# Side-chain swaps in a minibinder against rice ORR3

The target was the two-component response regulator ORR3 from Oryza sativa subsp. indica.

Target sequence: MSTKTVPEPEPHVLAVDDSIVDRTVISRLLRSSKYRVTTVDSGKRALEVLSLDRNVHMIITDYCMPEMTGFDLLKRVKESAELKEIPVVLMSSENSPTRIRRCLEEGAEDFLIKPVRPSDVSRLCNRVIMK

Starting binder: SEAERAAMEYWAELLRRRYEEARRYPDDPEAREVFLEWARFILSDPDIREFMRRSPKYRGLLEYAEREVAAQ

Structure prediction before any mutation:
Amino acid sequence: MSTKTVPEPEPHVLAVDDSIVDRTVISRLLRSSKYRVTTVDSGKRALEVLSLDRNVHMIITDYCMPEMTGFDLLKRVKESAELKEIPVVLMSSENSPTRIRRCLEEGAEDFLIKPVRPSDVSRLCNRVIMK
Amino acid sequence: SEAERAAMEYWAELLRRRYEEARRYPDDPEAREVFLEWARFILSDPDIREFMRRSPKYRGLLEYAEREVAAQ
Repeated sequence: MSTKTVPEPEPHVLAVDDSIVDRTVISRLLRSSKYRVTTVDSGKRALEVLSLDRNVHMIITDYCMPEMTGFDLLKRVKESAELKEIPVVLMSSENSPTRIRRCLEEGAEDFLIKPVRPSDVSRLCNRVIMK
Repeated sequence: SEAERAAMEYWAELLRRRYEEARRYPDDPEAREVFLEWARFILSDPDIREFMRRSPKYRGLLEYAEREVAAQ
């Protein structure tokens, strides 16, 4: 356990959403909870960032994206020996128990229904970042 | 930017819908708690506050939210 006198760096979140409004919304919400945030508009761009920046502490991704869904991204992350330890959180407007279960079975840390609430972000910070 | 304005409109409208829900179901404390949660987020953000303050559509809602959060 580190001492109280050592400041911890801000947790770094990679936020993935193809909608510019939704990307802006989640980014602002995360920054209000003291996360450092990088945003990208696709799963492919997310993988590019992950290949270059090893200081990503959590990925939060929309589920429904063209070409590479959030589920596809989850699988790619969990199949990688280098990336599999990074928590992946899915977001969706659709409450689908089957979809939620599949994501959790593939190793997703959580699945959130939009609109993502400030309490959801606070809970993630306490569970994922504070480990 | 256009995306930032759209996001501010998104939150202002979300708060308005949560206000209407809490009014419609006054015996549901969860509806009020959801409203207050979003109100606290909005009030913590100077840009969203200023957007709502300058908007005739949302100024009254902002003032109400300020009073309700202060009463906690």

All structures and binding effects described here were predicted by computation, and none was measured.

1. Methionine in place of the binder's Ala6 and valine in place of Tyr10 gave a poorer predicted binder than the starting design. Both positions, on helix 1, still touched their target partners, Val21 and Val25 respectively, but binder Phe41 lost contact with target Ser32. Valine may have covered this nonpolar patch less fully than the tyrosine ring, although neither swap was tested alone.

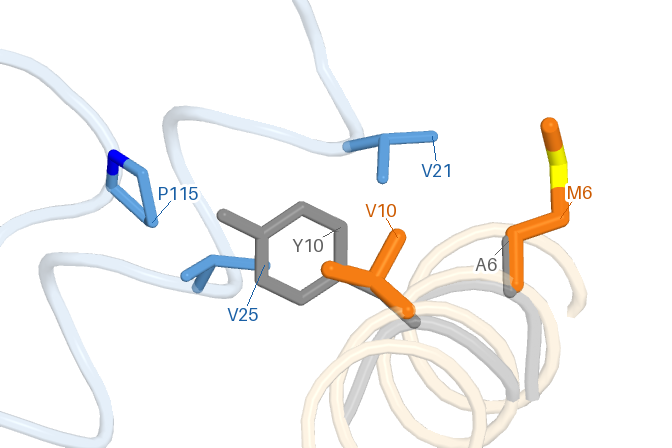
Met6 and Val10 (orange) and the old side chains (gray), with target Val21, Val25 and Pro115 (blue). Here and below, any dashes link polar atoms that lie close in one sampled model; the description keeps to bonds found in a majority of the models.

2. With glutamate in place of Asp45 and tyrosine in place of Asp47, the modelled interaction got weaker. Both aspartates had formed salt bridges with target Arg28. Glu45, in a loop, kept its bridge and added a hydrogen bond to target Ser32, but Tyr47, on helix 3, hardly reached the arginine. The lost charge pairing probably outweighed that gain.

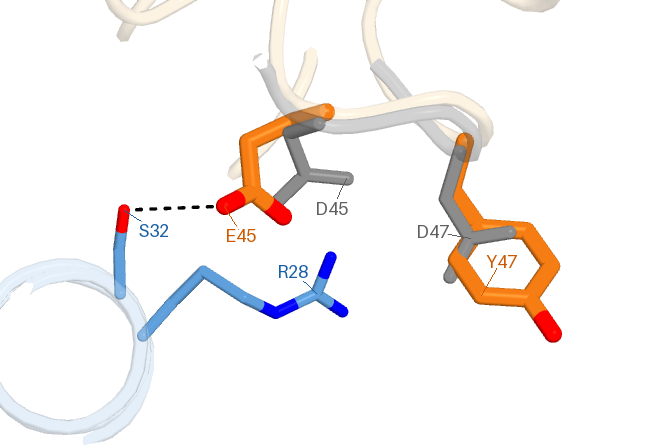
The swaps to Glu45 and Tyr47, with target Arg28 and Ser32.

3. Alanine in place of Met8, valine in place of Leu14 and leucine in place of Arg16 made a better predicted binder, which became the best design so far. Within helix 1, Val14 kept the contact with target Pro115, while Ala8 and Leu16 had no lasting target partner. Binder Tyr10 now reached Pro115 too, perhaps because valine left more room. The improvement came despite binder Glu30 losing its salt bridge to target Arg117.

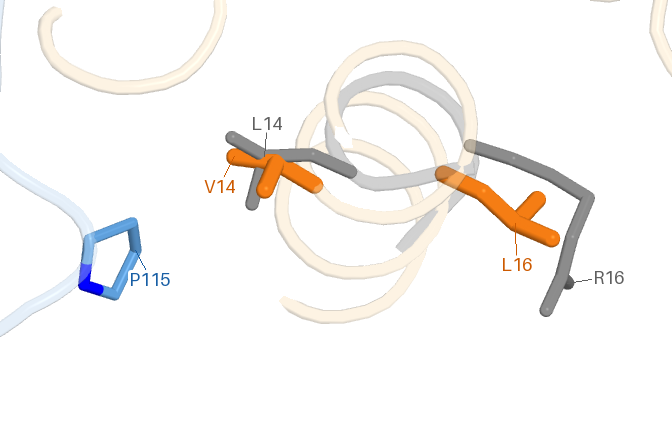
The swaps to Val14 and Leu16, with target Pro115.

4. A candidate with phenylalanine in place of Ala6 and glutamate in place of Trp38 was far less likely to bind, by the model, and could not be placed reliably on the target. Trp38, on helix 2, had rested against target Val116, Arg117 and Pro118. Exchanging its broad ring for a charge plausibly removed an anchor, though Phe6 may have contributed.

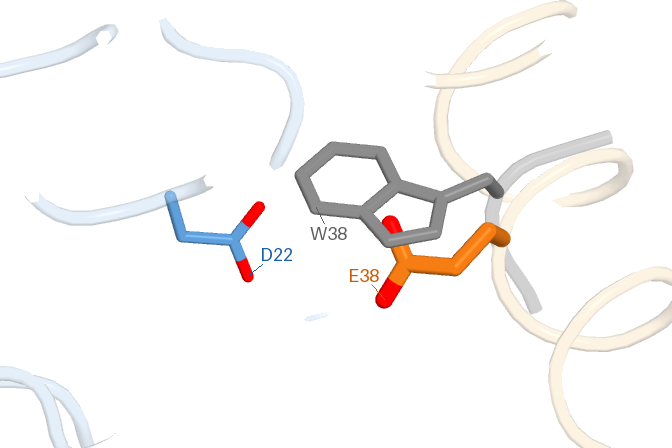
The swap to Glu38, with target Asp22 and the old binder overlaid on the new pose.

5. Valine in place of Ala6 and methionine in place of Val14 made the modelled interaction much weaker. The new side chains still met target Val21 and Pro115, but binder Tyr10 left Pro115 and binder Glu37 sat less snugly against target Ser119. The longer methionine may have displaced Tyr10, but these modest shifts did not explain so large a drop.

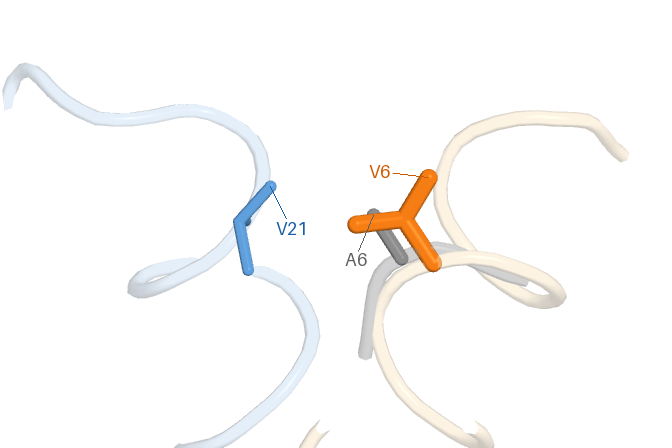
The swap to Val6, with target Val21.

6. Leucine in place of Ala6, alanine in place of Glu9 and arginine in place of Glu20 left predicted binding about the same, and the swaps were not kept. Leu6 touched target Val21 as alanine had, while binder positions 9 and 20 stayed off the interface. Extra nonpolar bulk at position 6 apparently added little.

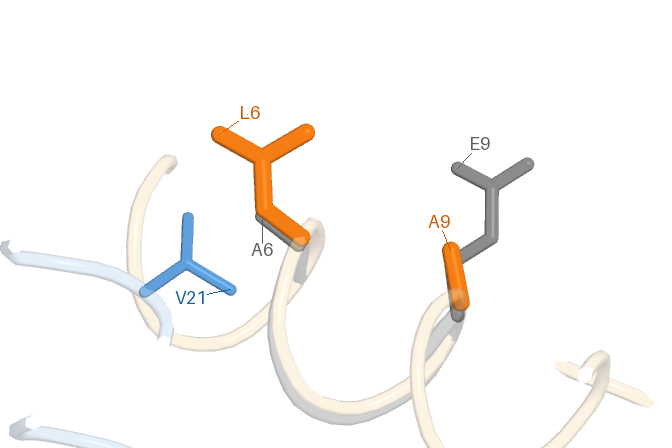
The swaps to Leu6 and Ala9, with target Val21.

7. Phenylalanine in place of both Ala3 and Val14, with tyrosine in place of Trp38, produced a far poorer predicted binder whose placement was uncertain. Ala3 had met target Ile20, Val14 had met Pro115, and Trp38 had covered Val116 through Pro118. Crowding by the phenylalanines or reduced coverage by tyrosine could each have been responsible.

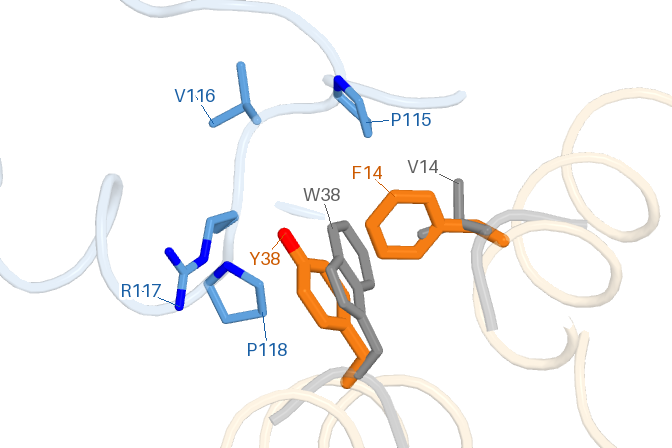
The swaps to Phe14 and Tyr38, with target Pro115 through Pro118.

8. With aspartate in place of Glu4 and valine in place of Ile48, the candidate was probably less likely to bind, by the model. Asp4, on helix 1, gained a salt bridge to target Arg28, which glutamate had only grazed, while position 48 on helix 3 remained off the interface. Binder Ala3 shifted from target Ile20 to Thr24, and binder Glu37 loosened against target Ser119, possibly offsetting the new bridge.

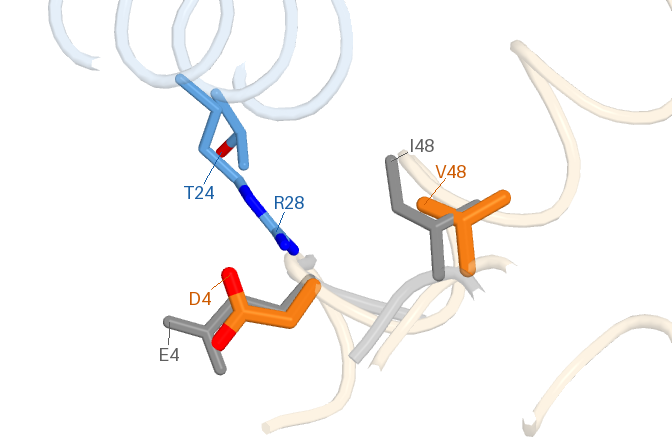
The swaps to Asp4 and Val48, with target Thr24 and Arg28.

9. Serine in place of Trp11 and arginine in place of Leu16 left the modelled interaction essentially unchanged, and neither was carried forward. Trp11, on helix 1, had lain against target Val25 and Arg28, whereas serine only brushed Val25. Position 16 stayed out of contact. Other binder residues may have compensated, as Tyr10 reached target Val21, Phe41 reached Arg28 and Glu30 regained its bridge to Arg117.

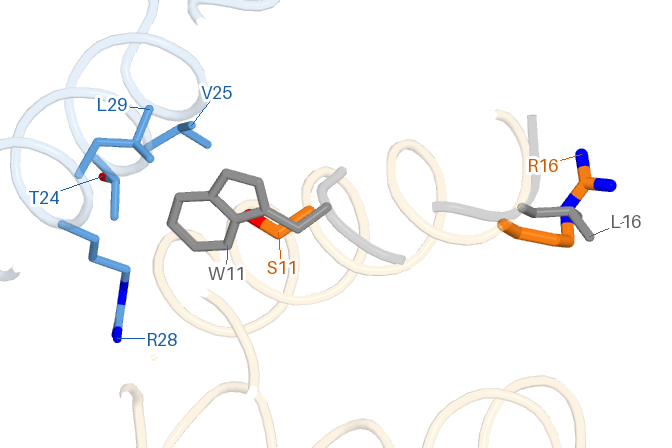
The swaps to Ser11 and Arg16, with target Thr24, Val25, Arg28 and Leu29.

10. Tyrosine in place of Trp11 and isoleucine in place of Trp38 yielded a poorer predicted binder. Tyr11 touched target Val25 and hydrogen-bonded to its backbone. Ile38 retained target Pro118 but lost Val116 and Arg117, suggesting that a compact nonpolar side chain could not span the target's loop as tryptophan had.

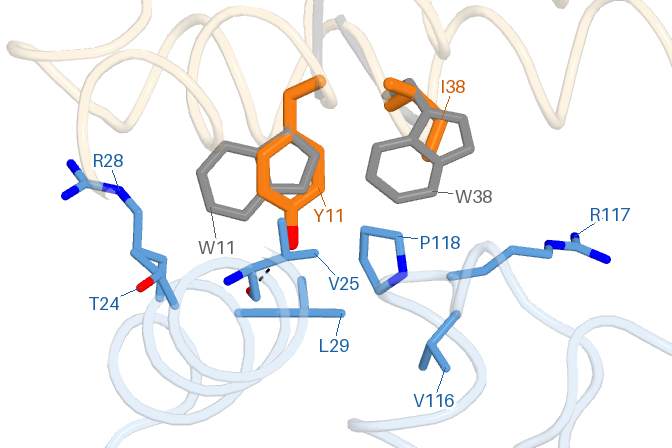
The swaps to Tyr11 and Ile38, with target Val25, Arg28 and Val116 through Pro118.

11. Tyrosine in place of Trp11 and glycine in place of Ser44 made the modelled interaction slightly stronger, and this became the best design so far. Tyr11 again traded contact with target Arg28 for a hydrogen bond to the Val25 backbone. Position 44, on helix 2, had no lasting target contact before or after. Since Tyr11 was shared with the previous candidate, Ile38 was the likelier cause of that setback.

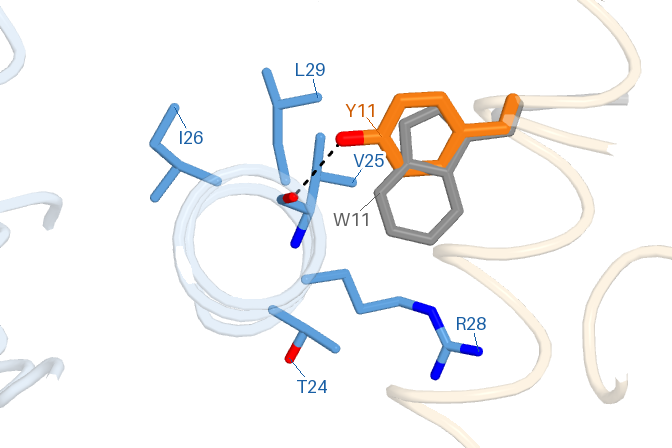
The swap to Tyr11, with target Thr24, Val25, Ile26, Arg28 and Leu29.

12. Glutamate in place of Val34 and isoleucine in place of Phe41 left the candidate far less likely to bind, by the model, with no dependable bound arrangement. On helix 2, Val34 had touched target Arg117, and Phe41 had joined target Leu29 and Pro118. Isoleucine may have been too short to link those nonpolar residues, and an added acid near Arg117 brought no rescue.

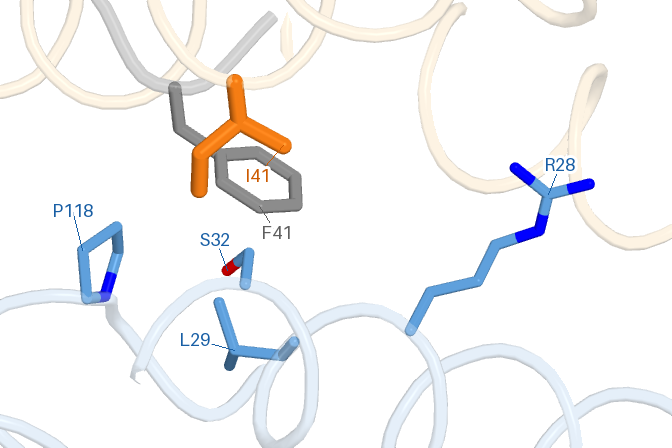
The swap to Ile41, with target Arg28, Leu29, Ser32 and Pro118.

13. Leucine in place of Ala6, phenylalanine in place of Arg32 and alanine in place of Val34 gave a slightly poorer predicted binder. Leu6 still met target Val21, and binder position 32 stayed off the interface. Ala34 no longer reached target Arg117, and binder Glu37 lost its salt bridge there. Val34 may therefore have helped hold the arginine in position.

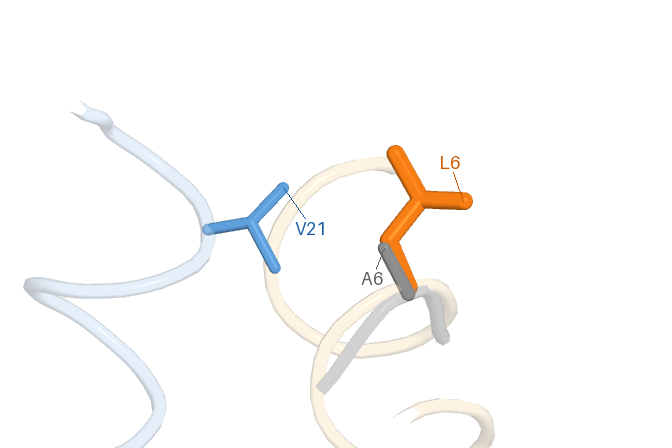
The swap to Leu6, with target Val21.

14. With leucine in place of Ala3, glutamate in place of Ala7 and valine in place of Tyr10, the modelled interaction got far weaker, and no trustworthy pose emerged. Ala3 had only skimmed the target, but Ala7 had fitted against target Thr24 and Val25, and Tyr10 had spanned Val25 and Pro115. A charge in that close fit and the missing ring were both plausible causes.

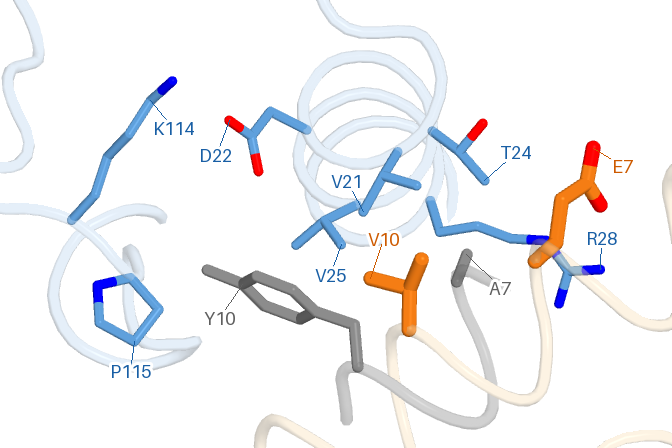
The swaps to Glu7 and Val10, with target residues including Thr24, Val25 and Pro115.

15. Leucine in place of Ala3 and phenylalanine in place of Glu37 made a much poorer predicted binder, without a well-defined position on the target. Ala3 had been peripheral. Glu37, on helix 2, had formed a salt bridge with target Arg117 and hydrogen bonds to the side chain and backbone of Ser119. Phenylalanine could supply none of these, making it the likelier cause.

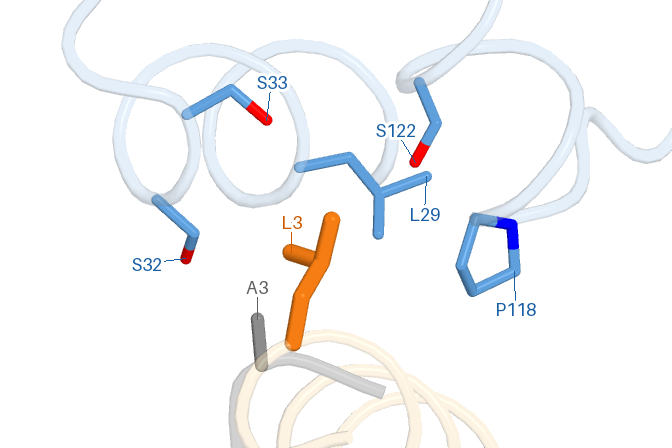
The swap to Leu3, with target Leu29, Ser32, Ser33, Pro118 and Ser122 and the old binder overlaid on the new pose.

16. Glycine in place of Tyr11, glutamine in place of Glu37 and tyrosine in place of Trp38 made binding far less likely, by the model, and left the pose unresolved. Together the swaps removed the ring beside target Val25, neutralized the partner of target Arg117 and shrank the ring covering Pro115 through Pro118. Glycine could also have destabilized helix 1, but these effects could not be separated.

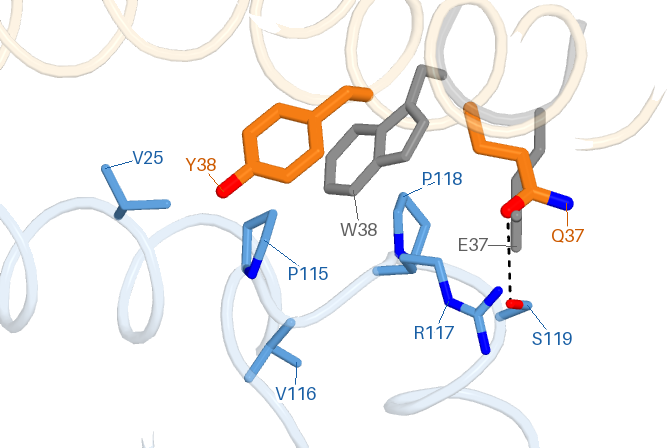
The swaps to Gln37 and Tyr38, with target Val25 and Pro115 through Ser119.

17. With phenylalanine in place of Tyr11 and glutamate in place of Arg18, the modelled interaction got stronger, and both swaps were kept. Phe11 gave up the backbone hydrogen bond but nestled against target Val25, Arg28 and Leu29, and binder Trp38 also reached Leu29. A wholly nonpolar ring may have suited this patch better, although Glu18, off the interface on helix 1, could have helped indirectly.

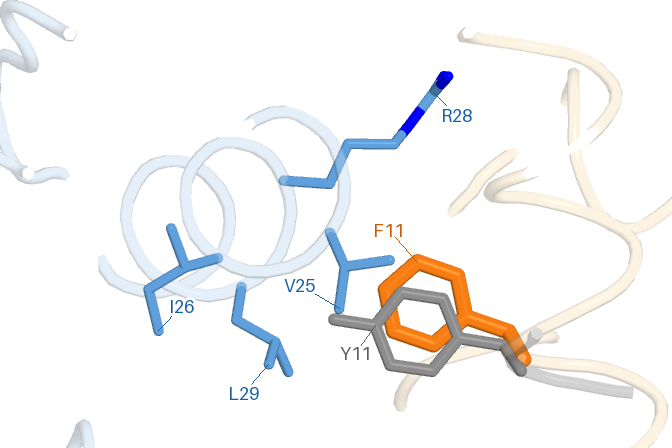
The swap to Phe11, with target Val25, Ile26, Arg28 and Leu29.

Candidate 17 was the best overall, a far better predicted binder than the starting design, with a confidently modelled interface. It carried the swaps to Ala8, Phe11, Val14, Leu16, Glu18 and Gly44.

Final binder: SEAERAAAEYFAEVLLREYEEARRYPDDPEAREVFLEWARFILGDPDIREFMRRSPKYRGLLEYAEREVAAQ

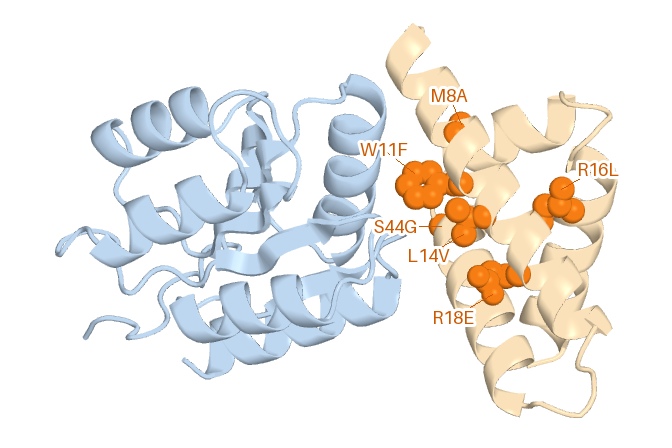
The final complex, with the target pale blue, the binder pale orange and side chains that differ from the start as orange spheres.

On helix 1, the predictions favored a largely nonpolar face. Alanines at binder positions 3, 6 and 7 sufficed against target Ile20, Val21 and Thr24. Tyr10 linked target Val25 to Pro115, with a compact Val14 alongside. Phenylalanine at position 11 covered target Val25, Arg28 and Leu29 in the best candidate, though that position also tolerated serine.

On helix 2, the predictions favored the large rings of Trp38 and Phe41 over target Leu29 and Pro118, acidic Glu37 facing target Arg117 and Ser119, and nonpolar Val34 beside that arginine. Beyond the helix, binder Asp45 and Asp47 paired with target Arg28. Changes to avoid, as judged from combined swaps, were smaller side chains at binder positions 10, 38 and 41, extra bulk at 14, a charge at 7, and loss of the acids at 37 and 47.